# Side chains at the interface of a minibinder and MsrA

Our target was peptide methionine sulfoxide reductase MsrA: MNKKAYFAGGCFWGVQYYFDKLDGVIKTTVGYMGGEKQEPTYKEVCGGDTGHLEALEIIYDSDKTDFETLCKYFFEIHDPTQKNGQGPDIGEQYLSAVFVVDEKQKEITEKLINILKVKGIDVVTKILPAGEFWGAEVYHQKYYEKNGHEPYCHFYTKRF

Our starting design was a 63-residue minibinder: QKYFSEEEIRYLRKNMKIHFEDFSKRFGLSVDELVELLRKVPRIEDPMEAMDALYRFVKGVLQ

Folding the sequences together gives this model.
């Protein structure tokens, strides 16, 4: 069964790069979520007044993976303790957030955040209701894969 | 135009200051040295892509 998850963890180029490597992930799309601006462009979001975060939409096969597995990976590929962005990428659009589609995703996310906090990690990731997801321009899709490059702001660190 | 203009370099230095400072720490180079290396990177209009290209260029030069 195909299900959806939405994560914001800094520059969506890097977030997509990492999630495209996971088994059970059917399709990913980089885009924008969380703000009120309709049909936002990359340039508008970078301007910082739309309320949107750079986000990844994940369509996954619930027979091969689950939201908890994806959410653990999300926390393991970025710094969830940085309050103003991700690495050198500073701005509202680069904030850490999980956009939950239902109460189960919210409960799982809260559980995982608590586990990290017990381990002494000062998680600042926001839990936000999922709203309308706006796909980014084709140029931004699979940026690192298409260019044969690796992200410099995202790397895997085992946390669970 | 193959390389960044002086105007584009001034723009990037001002508007991507935190990237330059972060790269400076990572590579042990001054911001002025990073700017000189940027002059050797093929021009890219998008600032985020330009910084990504600079990162890889510097990494390649330093081994």
């Amino acid at each position: 069964m195909n299900k959806k998850a939405y994560f914001a963890g800094g520059c969506f180029w890097g977030v997509q790069y990492y999630f495209d490597k996971l088994d059970g992930v059917i399709k990913t799309t980089v885009g924008y979520m969380g703000g009120e601006k309709q049909e936002p462009t990359y340039k508008e979001v970078c301007g910082g007044d739309t309320g949107h975060l750079e986000a990844l939409e994940i369509i996954y096969d619930s027979d091969k993976t689950d939201f908890e597995t994806l959410c653990k990976y999300f926390f393991e590929i970025h710094d969830p303790t940085q309050k103003n962005g991700q690495g050198p990428d500073i701005g509202e659009q680069y904030l850490s957030a999980v956009f939950v589609v239902d109460e189960k995703q919210k409960e799982i996310t809260e559980k995982l955040i608590n586990i990290l906090k017990v381990k002494g990690i000062d998680v600042v990731t926001k839990i936000l209701p999922a709203g309308e997801f706006w796909g980014a321009e084709v140029y931004h899709q699979k940026y690192y894969e298409k260019n044969g490059h690796e992200p410099y702001c995202h790397f895997y660190t085992k946390r669970f | 135009q193959k390389y960044f203009s002086e105007e584009e370099i001034r723009y990037l230095r001002k508007n991507m200051k935190i990237h330059f400072e972060d790269f400076s720490k990572r590579f042990g180079l001054s911001v002025d040295e990073l700017v000189e290396l940027l002059r050797k990177v093929p021009r890219i209009e998008d600032p985020m892509e330009a910084m990504d290209a600079l990162y890889r260029f510097v990494k390649g030069v330093l081994q």

Let's get our bearings at the site. The target offered aromatic residues in helices, including W13, Y139, Y143 and Y144, and loops carrying P88, D89, I90, H149, E150 and Y152. Binder helix 1 lay against the target's P88 loop and Y152, while helix 3 met the helical aromatics, H149 and Y152.

Every structure and binding effect here was predicted by computation, and none was measured. Each variant was built on, and compared with, the best design so far, which I'll call the reference.

## R56T

Binder R56, on helix 3, rested against target H149 and hydrogen-bonded to it. R56T left the predicted hold on the target looser, so the starting design remained the reference. The variant could not be placed with confidence. Perhaps the interface, as it then stood, depended on the arginine's bond.

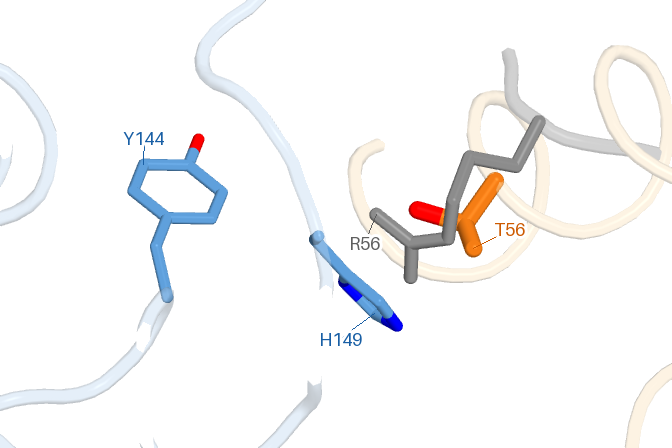
R56T near target Y144 and H149, with the old side chain gray, the new one orange and target residues blue. Throughout, dashed lines are the polar contacts of just the one model drawn; the text counts only contacts that most of the models share.

## F23V

Over on helix 1, binder F23 leaned on target Y152. Predicted binding with F23V worsened sharply. No reliable pose emerged, but valine is short and favors helices less, so it may have failed to reach the tyrosine or unsettled the helix.

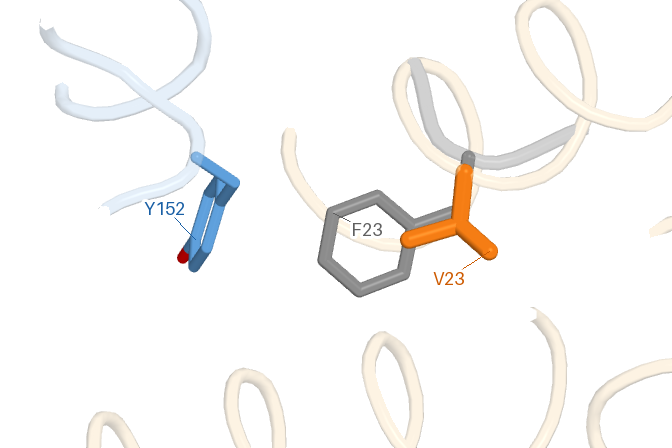
F23V, laid onto the reference pose, beside target Y152.

## D46L

Binder D46 sat in a loop and only grazed target W13 and Y42. Under D46L, the interface was expected to become much weaker. There was no trustworthy pose, and such faint contacts did not explain the loss. The loop itself may have needed a polar or acidic residue.

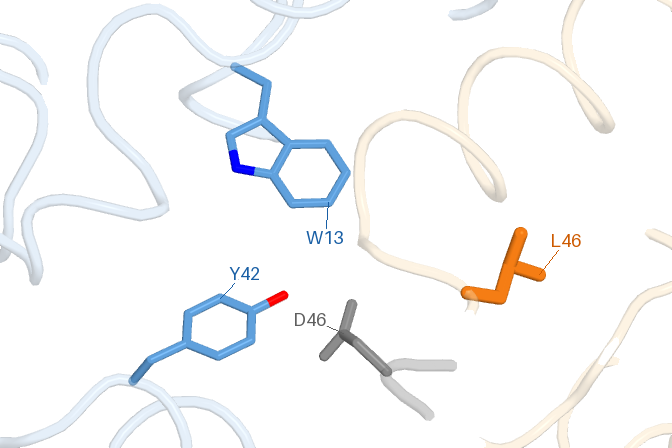
D46L, laid onto the reference pose, with target W13 and Y42.

## H19M

Binder H19, on helix 1, nestled among target P88, D89 and Y152, with a hydrogen bond to D89. H19M left the modelled grip looser than the reference's. Its placement was uncertain, though methionine's inability to donate that bond offered a plausible reason.

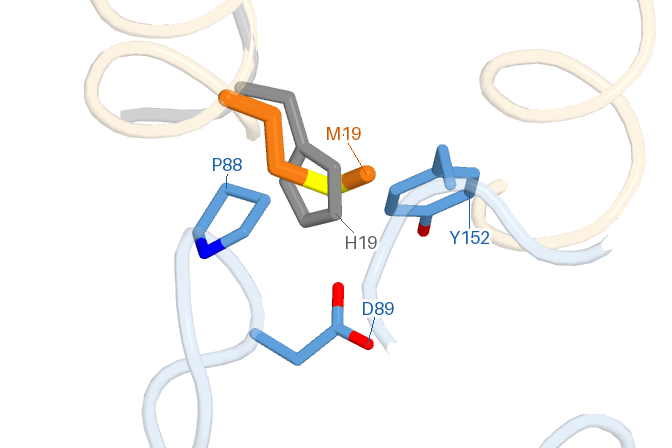
H19M among target P88, D89 and Y152.

## H19Y

Here the same histidine, the partner of target D89, became tyrosine. Computed binding with H19Y worsened greatly, again without a dependable pose. Tyrosine can donate a hydrogen bond, but its hydroxyl lies farther out than histidine's nitrogens, so the geometry probably suited D89 poorly.

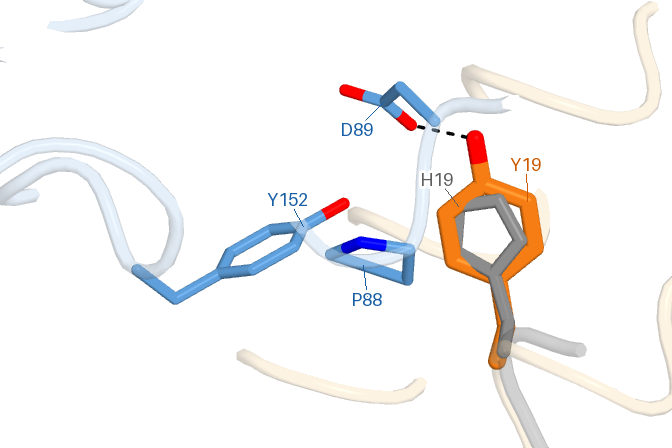
H19Y with target P88, D89 and Y152.

## D22F

Binder D22, on helix 1, lay against target P88. Under D22F, the predicted interface became stronger, and this variant became the reference. F22 kept the P88 contact, and an aromatic face likely suited the proline ring better than a carboxylate did. Elsewhere, binder D52 gained a hydrogen bond to target Y143, and binder K59 a salt bridge with target E150.

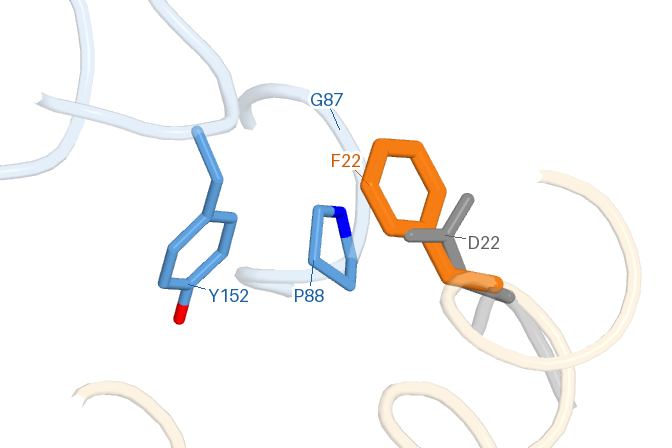
D22F beside target G87, P88 and Y152.

## E49Y

Binder E49, on helix 3, touched target W13, Y139 and Y143 and hydrogen-bonded to Y139. E49Y loosened the predicted hold. The tyrosine met the same residues without the hydrogen bond, and its rigid ring may have fitted too awkwardly to repay that loss.

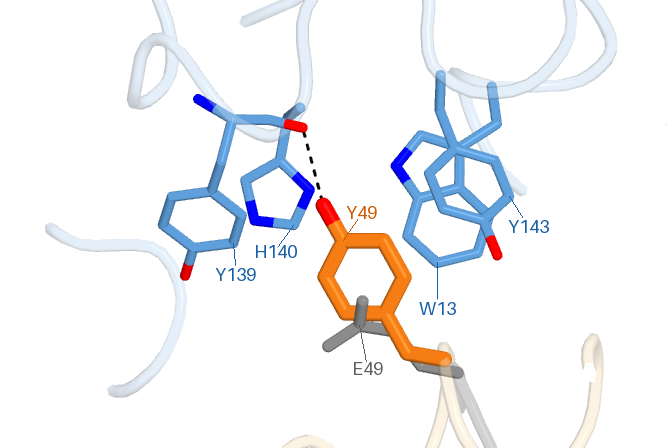
E49Y among target W13, Y139, H140 and Y143.

## D46E

Back in the binder's loop, D46 now just brushed target Y42. Modelled binding with D46E held about level, and the reference kept aspartate. Glutamate made only glancing contact with target Y42, K43 and Y139. Set beside the leucine result, this suggested that charge or polarity mattered more than length.

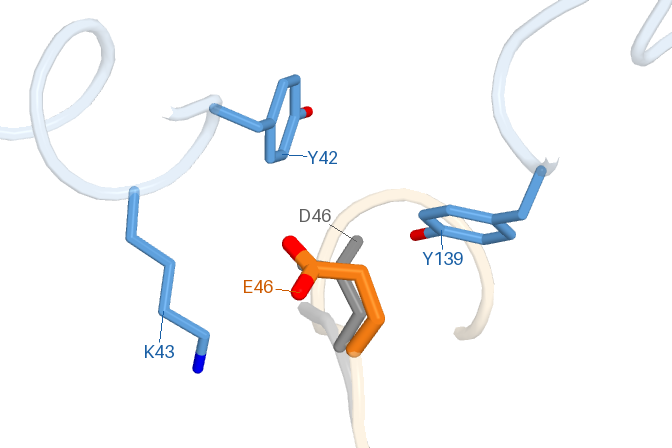
D46E near target Y42, K43 and Y139.

## E49M

Binder E49 still sat among target W13, Y139 and Y143, bonded to Y139. Under E49M, the interface was predicted to become much stronger, and the mutation joined D22F in the reference. M49 contacted the same aromatics without the bond, while binder F22 gained contact with target Y152. Why methionine and not tyrosine? A flexible, nonpolar chain could probably settle between the rings where another ring could not.

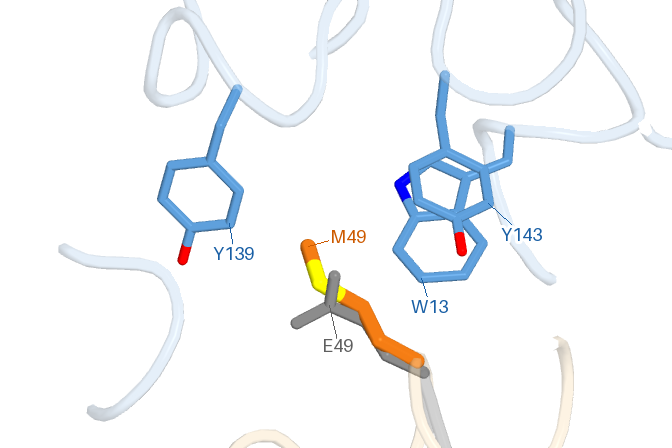
E49M among target W13, Y139 and Y143.

## I18S

Binder I18, on helix 1, rested on target P88 and I90. I18S left the computed hold tighter and was carried forward. Serine gave up I90, stayed against P88 and hydrogen-bonded to the proline's backbone. A polar side chain may have been a better neighbor for that backbone carbonyl.

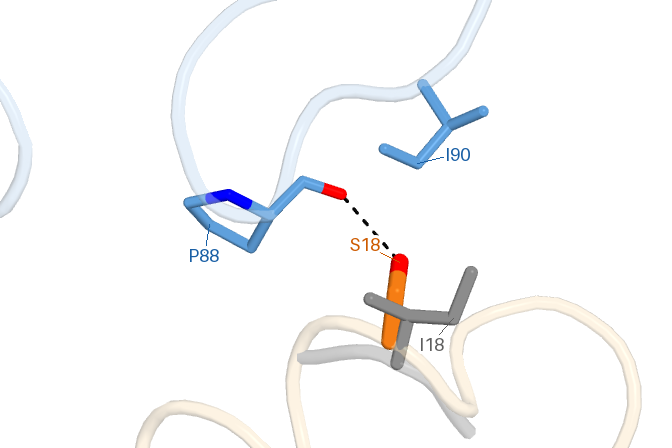
I18S beside target P88 and I90.

## K59R

In this reference, binder K59 on helix 3 made only fleeting contact with target E150. Predicted binding with K59R was about unchanged, so lysine stayed. R59 found no steady partner, although binder R56 gained a hydrogen bond to the backbone of target G148. The choice between these positive residues seemed to matter little.

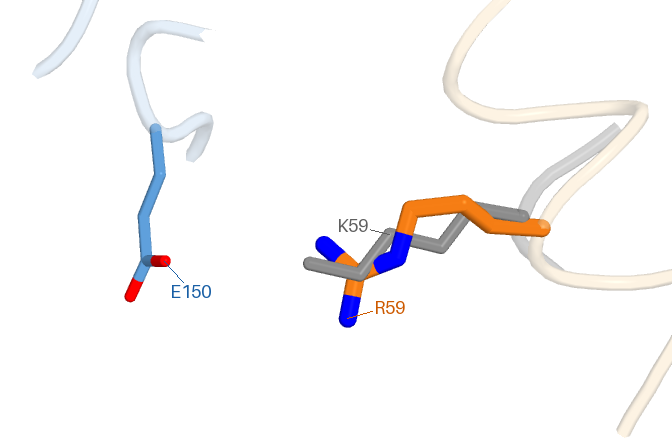
K59R near target E150.

## M48Q

Binder M48, on helix 3, lay against target W13. Under M48Q, the modelled interface became neither clearly stronger nor weaker, and methionine remained. Glutamine kept the W13 contact and added hydrogen bonds to target D89 and Y94. Those bonds may only have repaid the cost of stripping water from the amide.

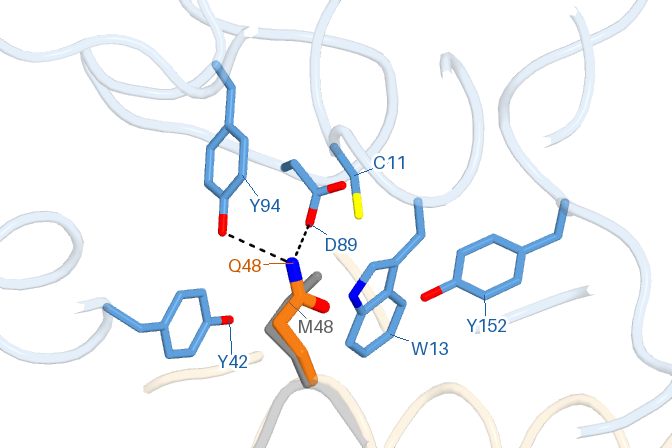
M48Q with nearby target residues, including W13, D89 and Y94.

## H19M revisited

With I18S+D22F+E49M in place, binder H19 still touched target P88, D89 and Y152 and bonded to D89. H19M left the predicted hold far looser. This time we had a pose to read: methionine retained P88 and Y152 but lost D89 altogether. That pointed to the hydrogen bond as histidine's likely contribution.

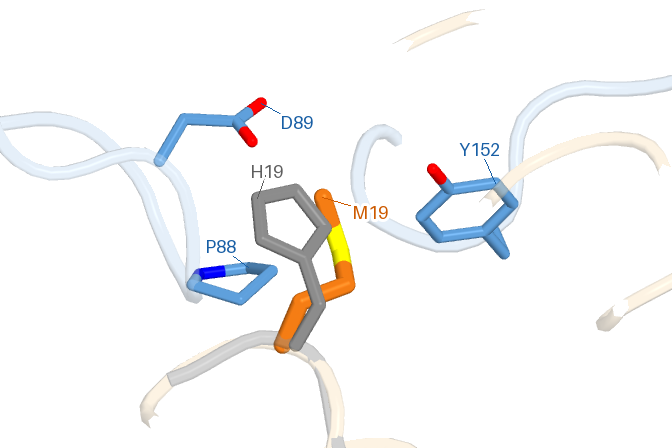
H19M beside target P88, D89 and Y152.

## D52N

Binder D52, on helix 3, sat against target Y143 and hydrogen-bonded to both Y143 and H149. Computed binding with D52N worsened. Asparagine instead bonded to target Y144 and touched Y144 and Y152, while binder F22 lost its Y152 contact. Since the two side chains are similar in size, the carboxylate probably mattered for keeping the original partners.

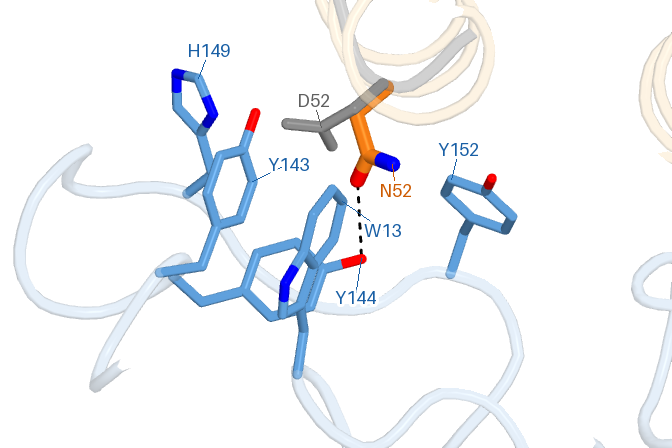
D52N among target residues including Y143, Y144, H149 and Y152.

## R56T revisited

By now, binder R56 rested on target H149 without a hydrogen bond. Under R56T, the interface was expected to become stronger, and this variant became the reference. Threonine both touched H149 and bonded to it. Remember that this mutation had hurt the starting design. Arginine now had no bond to lose, and the intervening mutations may have steadied the binder enough for a short hydroxyl side chain to engage.

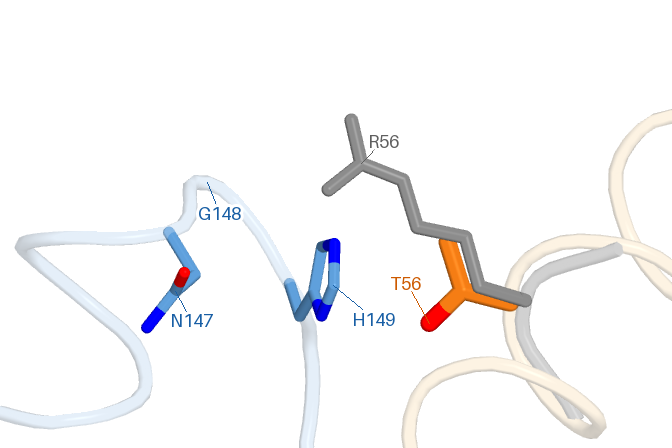
R56T near target N147, G148 and H149.

## D52Q

Binder D52 now lay against target Y143 and H149, hydrogen-bonding to each. D52Q left the modelled grip looser. Glutamine touched target Y144, H149 and Y152, bonding to Y144 and the backbone of E150. As with asparagine, a neutral amide's new bonds apparently could not replace those of aspartate.

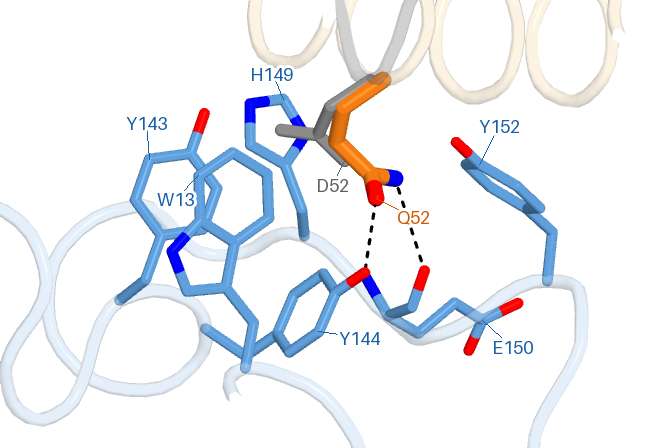
D52Q among target residues including Y143, Y144, H149, E150 and Y152.

## S18H

Binder S18 touched target P88 and bonded to its backbone. Predicted binding with S18H held roughly steady, so serine stayed. Histidine lacked the backbone bond but contacted P88 and I90, as isoleucine had. Neither that bond nor small size therefore seemed essential, and polarity may have been what serine and histidine usefully shared.

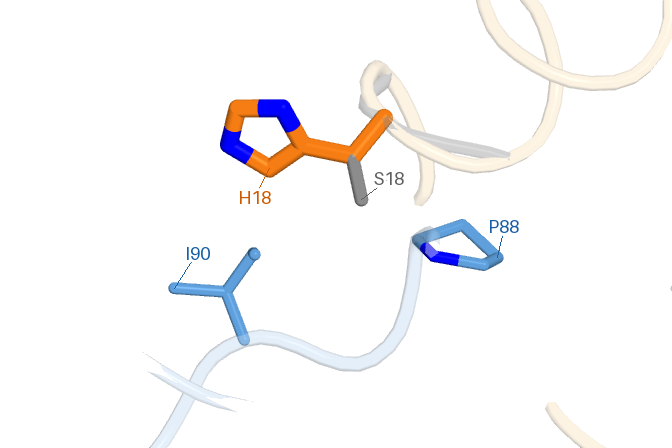
S18H beside target P88 and I90.

## I18S+D22F+E49M+R56T

The best design overall carried these four mutations and was predicted to bind far better than the start, with a confidently modelled interface.

Its sequence was: QKYFSEEEIRYLRKNMKSHFEFFSKRFGLSVDELVELLRKVPRIEDPMMAMDALYTFVKGVLQ

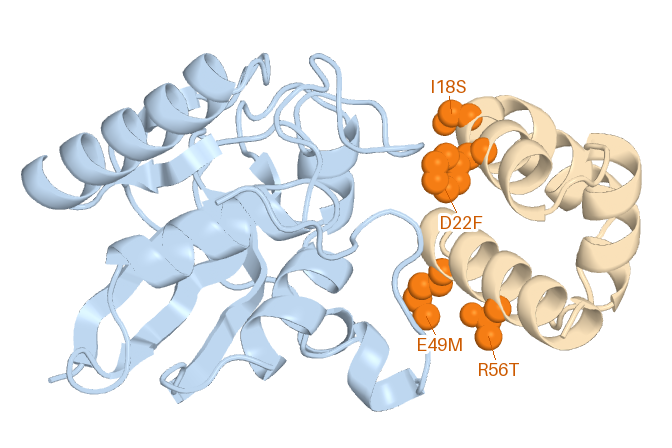
The whole final complex, with the target pale blue, the binder pale orange and the side chains of I18S+D22F+E49M+R56T as orange spheres.

So what did this target want from a binder? On helix 1, the predictions favored histidine at 19 to bond with target D89, phenylalanine at 22 against target P88 and Y152, and phenylalanine at 23 against Y152. At 18, beside target P88, they preferred a polar residue, with serine and histidine about equal. Binder R26 and, on helix 3, Y55 also met target Y152, but neither was varied.

On helix 3, they favored flexible, nonpolar methionine at 49 among target W13, Y139 and Y143, and aspartate at 52 to bond with target Y143 and H149. Threonine at 56 suited H149 once the other mutations were present. There was more latitude at binder 48, which accepted methionine or glutamine, and at 59, which accepted lysine or arginine, although lysine formed a salt bridge with target E150 in the final model. Loop position 46 took either acidic residue.

The predictions argued against methionine or tyrosine at binder 19, valine at 23, leucine at 46, tyrosine at 49 and neutral amides at 52. Above all, they favored matching each side chain to its neighbors, since extra hydrogen bonds alone did not ensure tighter predicted binding.